# Side-chain variation in a minibinder against NapD

The target is the chaperone NapD from the Terrabacteria group: MVISSLVVETMPDRTDDVARELALREGVEVHETNGHKIVVTIEADTVDDSHDIASGFIGIEGVTGINLVYANFEDDPTLAEAGTR

The starting design is a 92-residue minibinder: SPARRAFERAMPEIMQYLIQGLWNIDFKMRMGEGEEEFEEFLRELRRRLEQLSRETLETTLEVLERMAEKAKPGMRRLIERAIEVVREVLAQ

Co-folded model of the target and the binder:
Amino acid sequence: MVISSLVVETMPDRTDDVARELALREGVEVHETNGHKIVVTIEADTVDDSHDIASGFIGIEGVTGINLVYANFEDDPTLAEAGTR
Amino acid sequence: SPARRAFERAMPEIMQYLIQGLWNIDFKMRMGEGEEEFEEFLRELRRRLEQLSRETLETTLEVLERMAEKAKPGMRRLIERAIEVVREVLAQ
Repeated sequence: MVISSLVVETMPDRTDDVARELALREGVEVHETNGHKIVVTIEADTVDDSHDIASGFIGIEGVTGINLVYANFEDDPTLAEAGTR
Repeated sequence: SPARRAFERAMPEIMQYLIQGLWNIDFKMRMGEGEEEFEEFLRELRRRLEQLSRETLETTLEVLERMAEKAKPGMRRLIERAIEVVREVLAQ
């Protein structure tokens, strides 16, 4: 399981609509909106699945930027042999 | 062992740098930007890789190759450039 924290940037008049659309996505939680920036988390099985979900945000009208802030990939099965501590 | 502890600390750090950087560059490129940021990312990546043990570099390469195999074409191209840098450092 991978948990990723991202900031999604929006056009000024699209922030609320974008936040609403993000909240409907499977594995996506909206935590905070501050100005035109939306803090979200993505929960998925792998880094690749997480990236696919985040990539889908680009298609939402009004998204102007996506920035990955942190990813916890310790439990990614594709890293299972390297992921033991 | 100290060597094993160093590996276990370095792997998460280099992988976080790689994943965070490649994702953010991919997002910028999909929006028509990111070329200059990518070249700067690769230069800094090389600097970081040069500080790592051969074992850490070889493991990083293996993980990147698995990621590239599963990635969509756009992201795969970026990962392959990172793989190239790791291979160059290993050959030094």

The site on NapD comprises a helix carrying V47, H51 and I58, a strand running from T64 to A71, and the following stretch containing F73, T78 and A82. The binder lays helix 1 against the target's helix and strand, while helix 3 meets the later stretch and helix 4 reaches target H51.

All structures and binding outcomes here are computational estimates, not measurements. Each design is compared with the template, the best design up to that point. Substitutions are always in the binder, and target residues are labelled as such.

## 1. R30Y

R30Y replaces a helix 1 arginine that rests against target I58. The model suggests that it leaves affinity lower than before. Tyrosine still meets I58, but binder M31 loses target T64 and G65, so the rigid ring may disturb neighbouring packing.

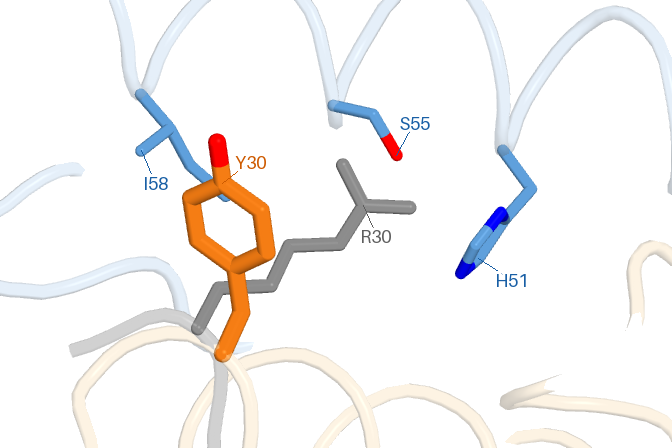
R30Y beside target H51, S55 and I58, with the old side chain gray, the new one orange and target residues blue. Throughout, dashed lines are the polar contacts of just the one model drawn; the description keeps to bonds found in a majority of the models.

## 2. M75L

M75L alters the helix 4 methionine lying against target H51. According to the structural model, it increases binding, and this design becomes the template. Leucine keeps the contact and, being less flexible, may cost less to hold in place.

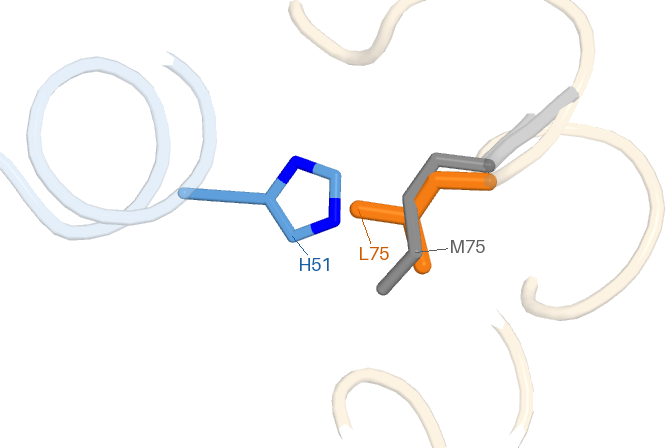
M75L beside target H51.

## 3. R30Y

R30Y is now made alongside L75, again replacing the arginine at target I58. The variant's affinity is estimated to be lower than the template's. The I58 contact persists, but others lapse, including the salt bridge from binder K72 to target D52. The cost again appears indirect.

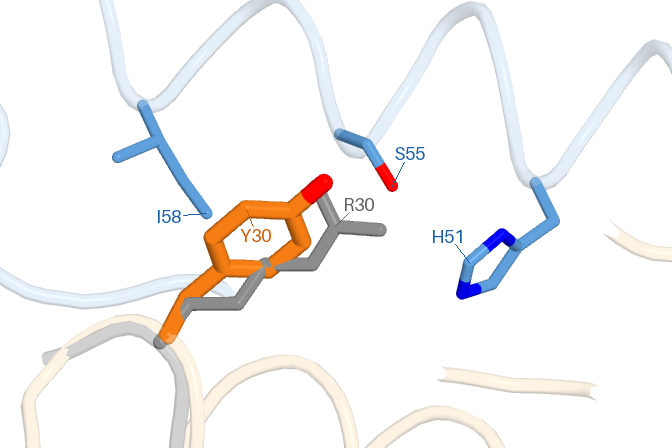
R30Y with target H51, S55 and I58.

## 4. M31T+A71H

M31T replaces a helix 1 methionine spanning target I58, T64 and G65, while A71H replaces a loop alanine that grazes target D48. Benchmarked against the template, the variant ranks far lower for predicted binding. Histidine hydrogen-bonds to target D48 and meets target H51, but threonine makes no lasting contact. Lost reach at position 31 is a plausible cause, although neither substitution is isolated.

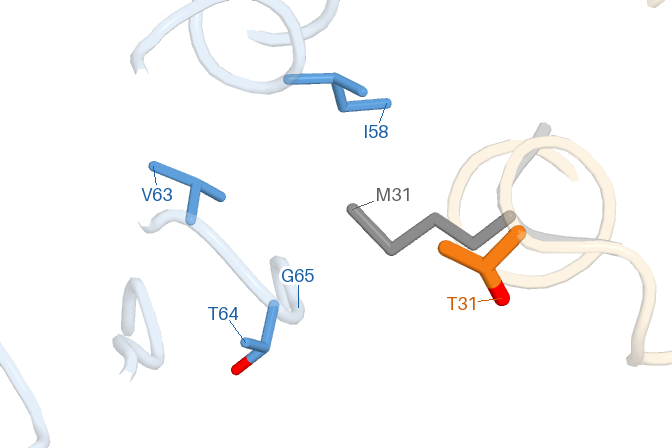
M31T near target I58, V63, T64 and G65.

## 5. Q16I

Q16I changes the helix 1 glutamine that lies against target Y70. As far as predicted binding goes, it is strongly detrimental. Isoleucine touches target F73 instead, suggesting that a short, branched, nonpolar side chain cannot reproduce glutamine's fit along the strand.

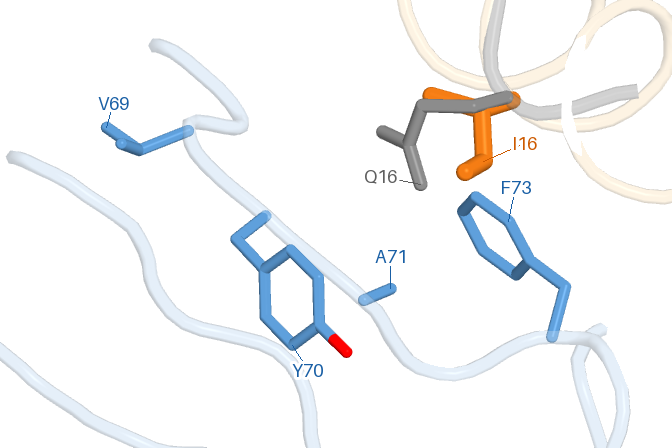
Q16I beside target V69, Y70, A71 and F73.

## 6. F7H

F7H replaces a helix 1 phenylalanine that only brushes target G83. The model suggests that affinity stays about where it was, and the template is unchanged. Histidine forms no persistent contact, consistent with a peripheral position.

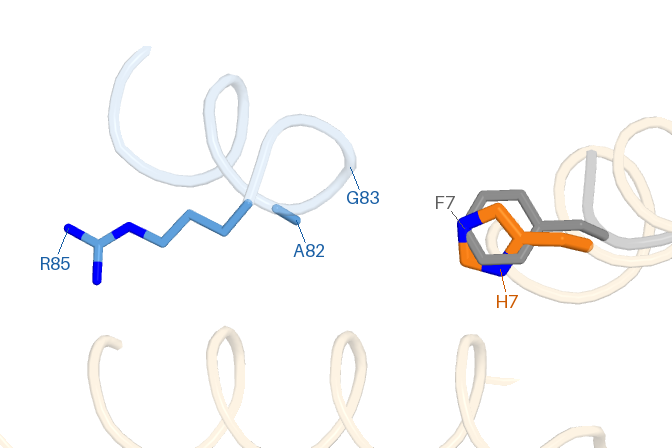
F7H near target A82, G83 and R85.

## 7. Q16I+M67F

Q16I removes the glutamine at target Y70, and M67F replaces a helix 3 methionine that scarcely reaches target L79. According to the structural model, the pair greatly decreases binding. Phenylalanine gains target V47 and T78, while isoleucine again shifts to target F73. Since Q16I alone is similarly costly, it probably accounts for the loss.

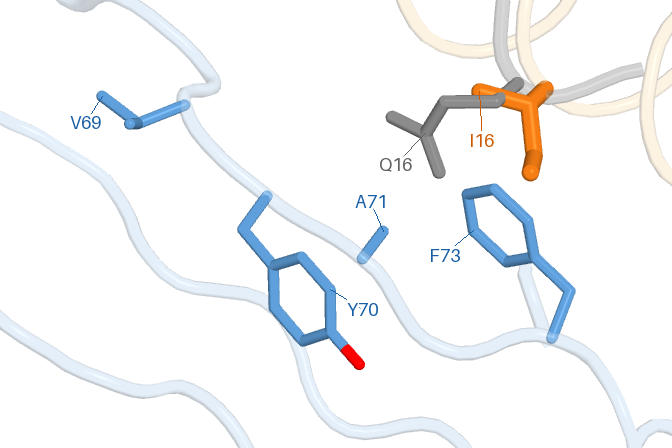
Q16I with target V69, Y70, A71 and F73.

## 8. M29E

M29E places a charge at a helix 1 position with no sustained target contact. The variant's affinity is estimated to be close to that of the template, which is retained. Glutamate also stays clear of NapD, which probably explains the tolerance.

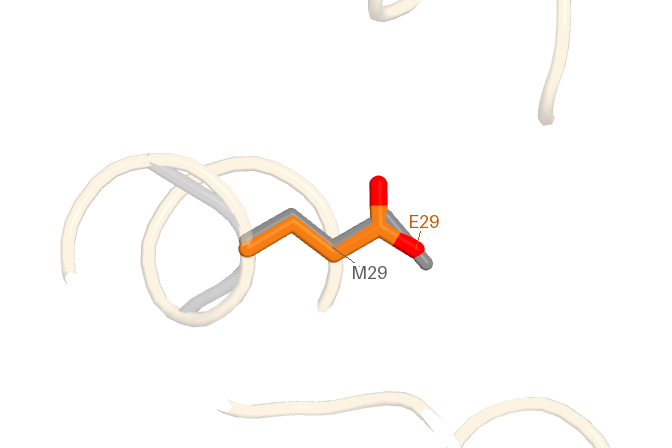
M29E, with no target residue close enough to draw.

## 9. M31R

M31R exchanges the methionine at target I58, T64 and G65 for a long, charged residue. Against the template, the variant ranks lower for predicted binding. Arginine keeps only T64, so length alone seems insufficient: the nonpolar I58 probably suits methionine better.

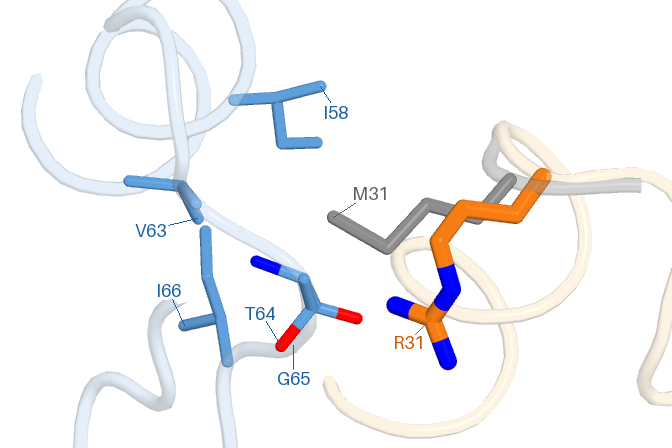
M31R among target I58, V63, T64, G65 and I66.

## 10. E62I+M67F

On helix 3, E62I removes a salt bridge to target R85, and M67F replaces the methionine skimming target L79. For predicted binding, the pair is roughly neutral, and it is not carried forward. Isoleucine meets target A82, and phenylalanine meets target V47 and T78. The added packing may offset the lost charge pair.

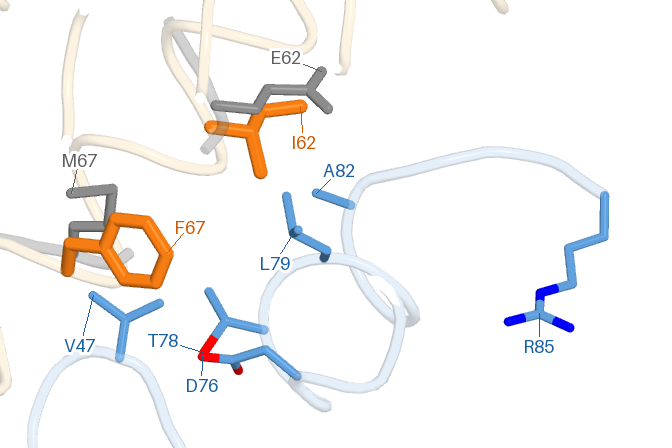
E62I+M67F with target V47, T78, L79, A82 and R85.

## 11. Q16T+I19V

Q16T+I19V shortens two helix 1 residues, the glutamine at target Y70 and the isoleucine touching target V47 and F73. The model suggests that affinity is left far lower than before. Both new residues contact only F73. Lost reach could explain this, but their separate shares are unknown.

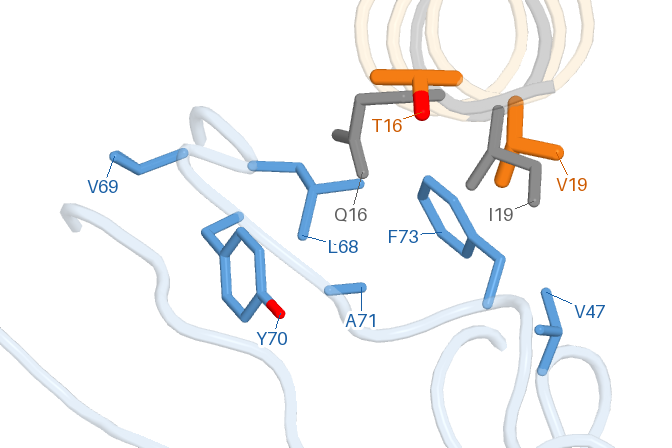
Q16T+I19V with target V47, Y70, A71 and F73.

## 12. R77K

R77K alters a helix 4 arginine that has no regular contact with NapD. According to the structural model, binding is essentially unaffected, so the template stands. Lysine preserves the charge and likewise stays off the target, presumably leaving little to change.

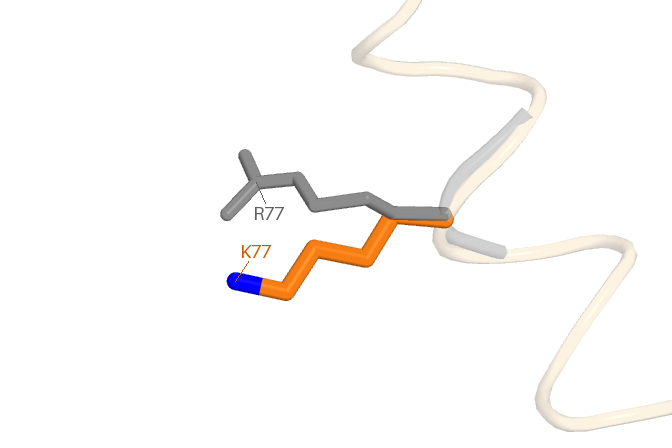
R77K, with no target residue near enough to show.

## 13. T59I+A71H

T59I changes a helix 3 threonine resting on target A82, and A71H enlarges the loop alanine near target D48. The variant's affinity is estimated to be lower than the template's. Isoleucine retains A82, and histidine again engages target D48 and H51, while binder K70 loses target T78. That loss also occurs with the neutral M29E, so the contacts offer no clear explanation.

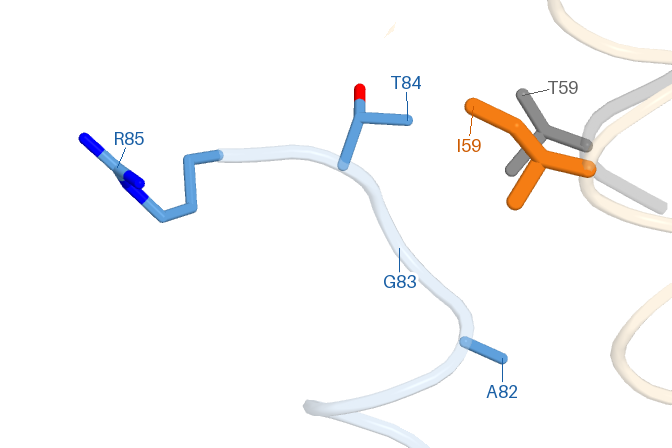
T59I near target A82, G83, T84 and R85.

## 14. M15Y+M31Y

M15Y+M31Y replaces two helix 1 methionines, the first at target F73 and the second at target I58, T64 and G65. Benchmarked against the template, the variant ranks lower for computed binding. Binder Y15 keeps its partner, while Y31 gains a hydrogen bond to the backbone of target V63 but gives up target I58. That lost packing may matter, though either substitution could be responsible.

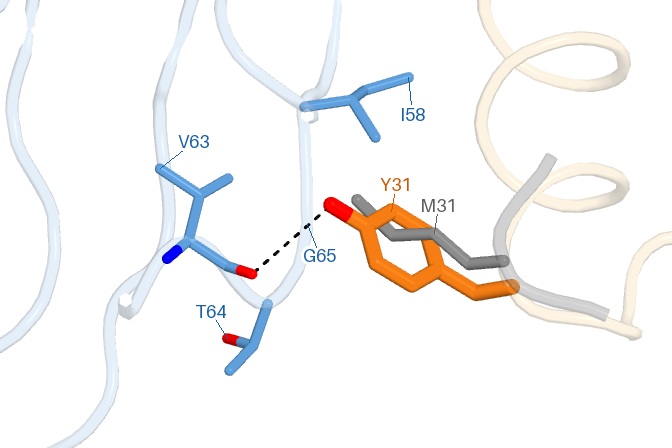
M31Y beside target I58, V63, T64 and G65.

## 15. M31V

M31V shortens the side chain that bridges target I58, T64 and G65. As far as modelled binding goes, it is detrimental. Valine holds none of these contacts, suggesting that a nonpolar residue here also needs length.

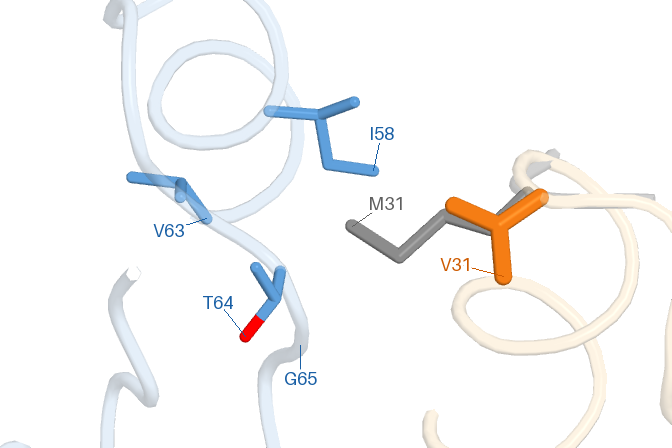
M31V near target I58, V63, T64 and G65.

## 16. W23F

W23F replaces the helix 1 tryptophan seated among target V47, S50, H51 and L68. The model suggests that it leaves affinity higher than before, and it joins M75L in the template. Phenylalanine keeps all these partners except S50, and binder Q20 gains a hydrogen bond to the backbone of target V69. The smaller ring may let helix 1 settle better against the strand.

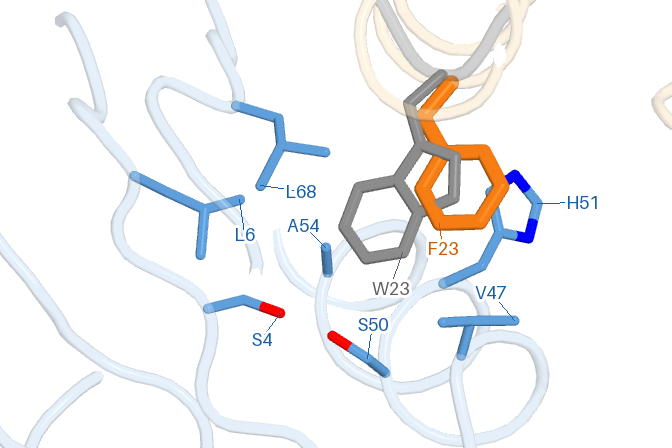
W23F among target L6, V47, S50, H51 and L68.

## 17. R30Q+K70R

R30Q replaces the arginine on target I58, and K70R replaces a helix 3 lysine in marginal contact with target D48 and T78. According to the structural model, the pair increases binding, and both are retained. Glutamine keeps I58 and hydrogen-bonds to target S55, while the new arginine lies against target D48 and T78, where its charge may complement the aspartate. Either or both could supply the gain.

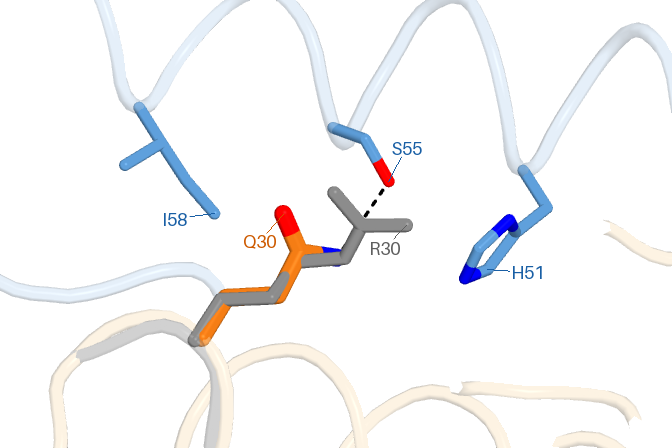
R30Q beside target H51, S55 and I58.

## The resulting interface

The best design, W23F+R30Q+K70R+M75L, ranks far above the start for predicted binding and has a confidently modelled interface. Its sequence is: SPARRAFERAMPEIMQYLIQGLFNIDFKMQMGEGEEEFEEFLRELRRRLEQLSRETLETTLEVLERMAERAKPGLRRLIERAIEVVREVLAQ

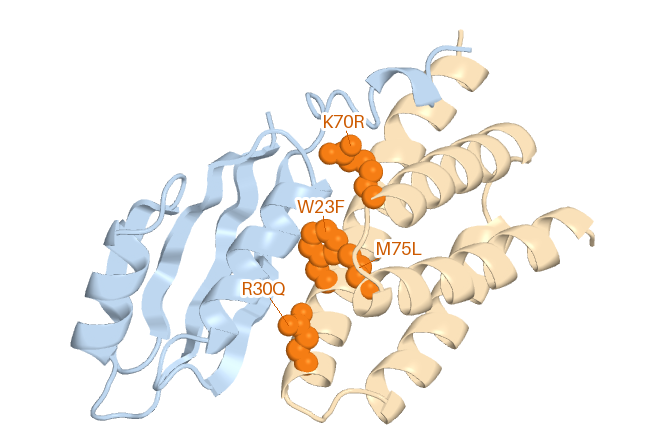
The final complex, with NapD pale blue, the binder pale orange and side chains that differ from the start as orange spheres.

The predictions favor an interface carried by binder helix 1. Along the target strand they favor amides: binder Q16, Q20 and N24 hydrogen-bond to the backbone of target A71, V69 and L68, respectively. Nonpolar side chains supply much of the packing, with binder M15 and I19 on target F73, and binder F23 and F27 between the target's helix and strand. Phenylalanine is preferred to tryptophan at position 23, and position 31 is best served by the long, flexible methionine that reaches target I58.

Around this core, the predictions favor leucine at 75 against target H51, and glutamine at 30 together with arginine at 70. Binder D26 and K72 provide polar partners for target H51 and D52, while positions 7, 29 and 77 tolerate the substitutions tried. The predictions argue against short, branched residues at 16 or 31, arginine at 31 and tyrosine at 30. Histidine at 71 also warrants caution, since both designs containing it rank lower despite its added contacts.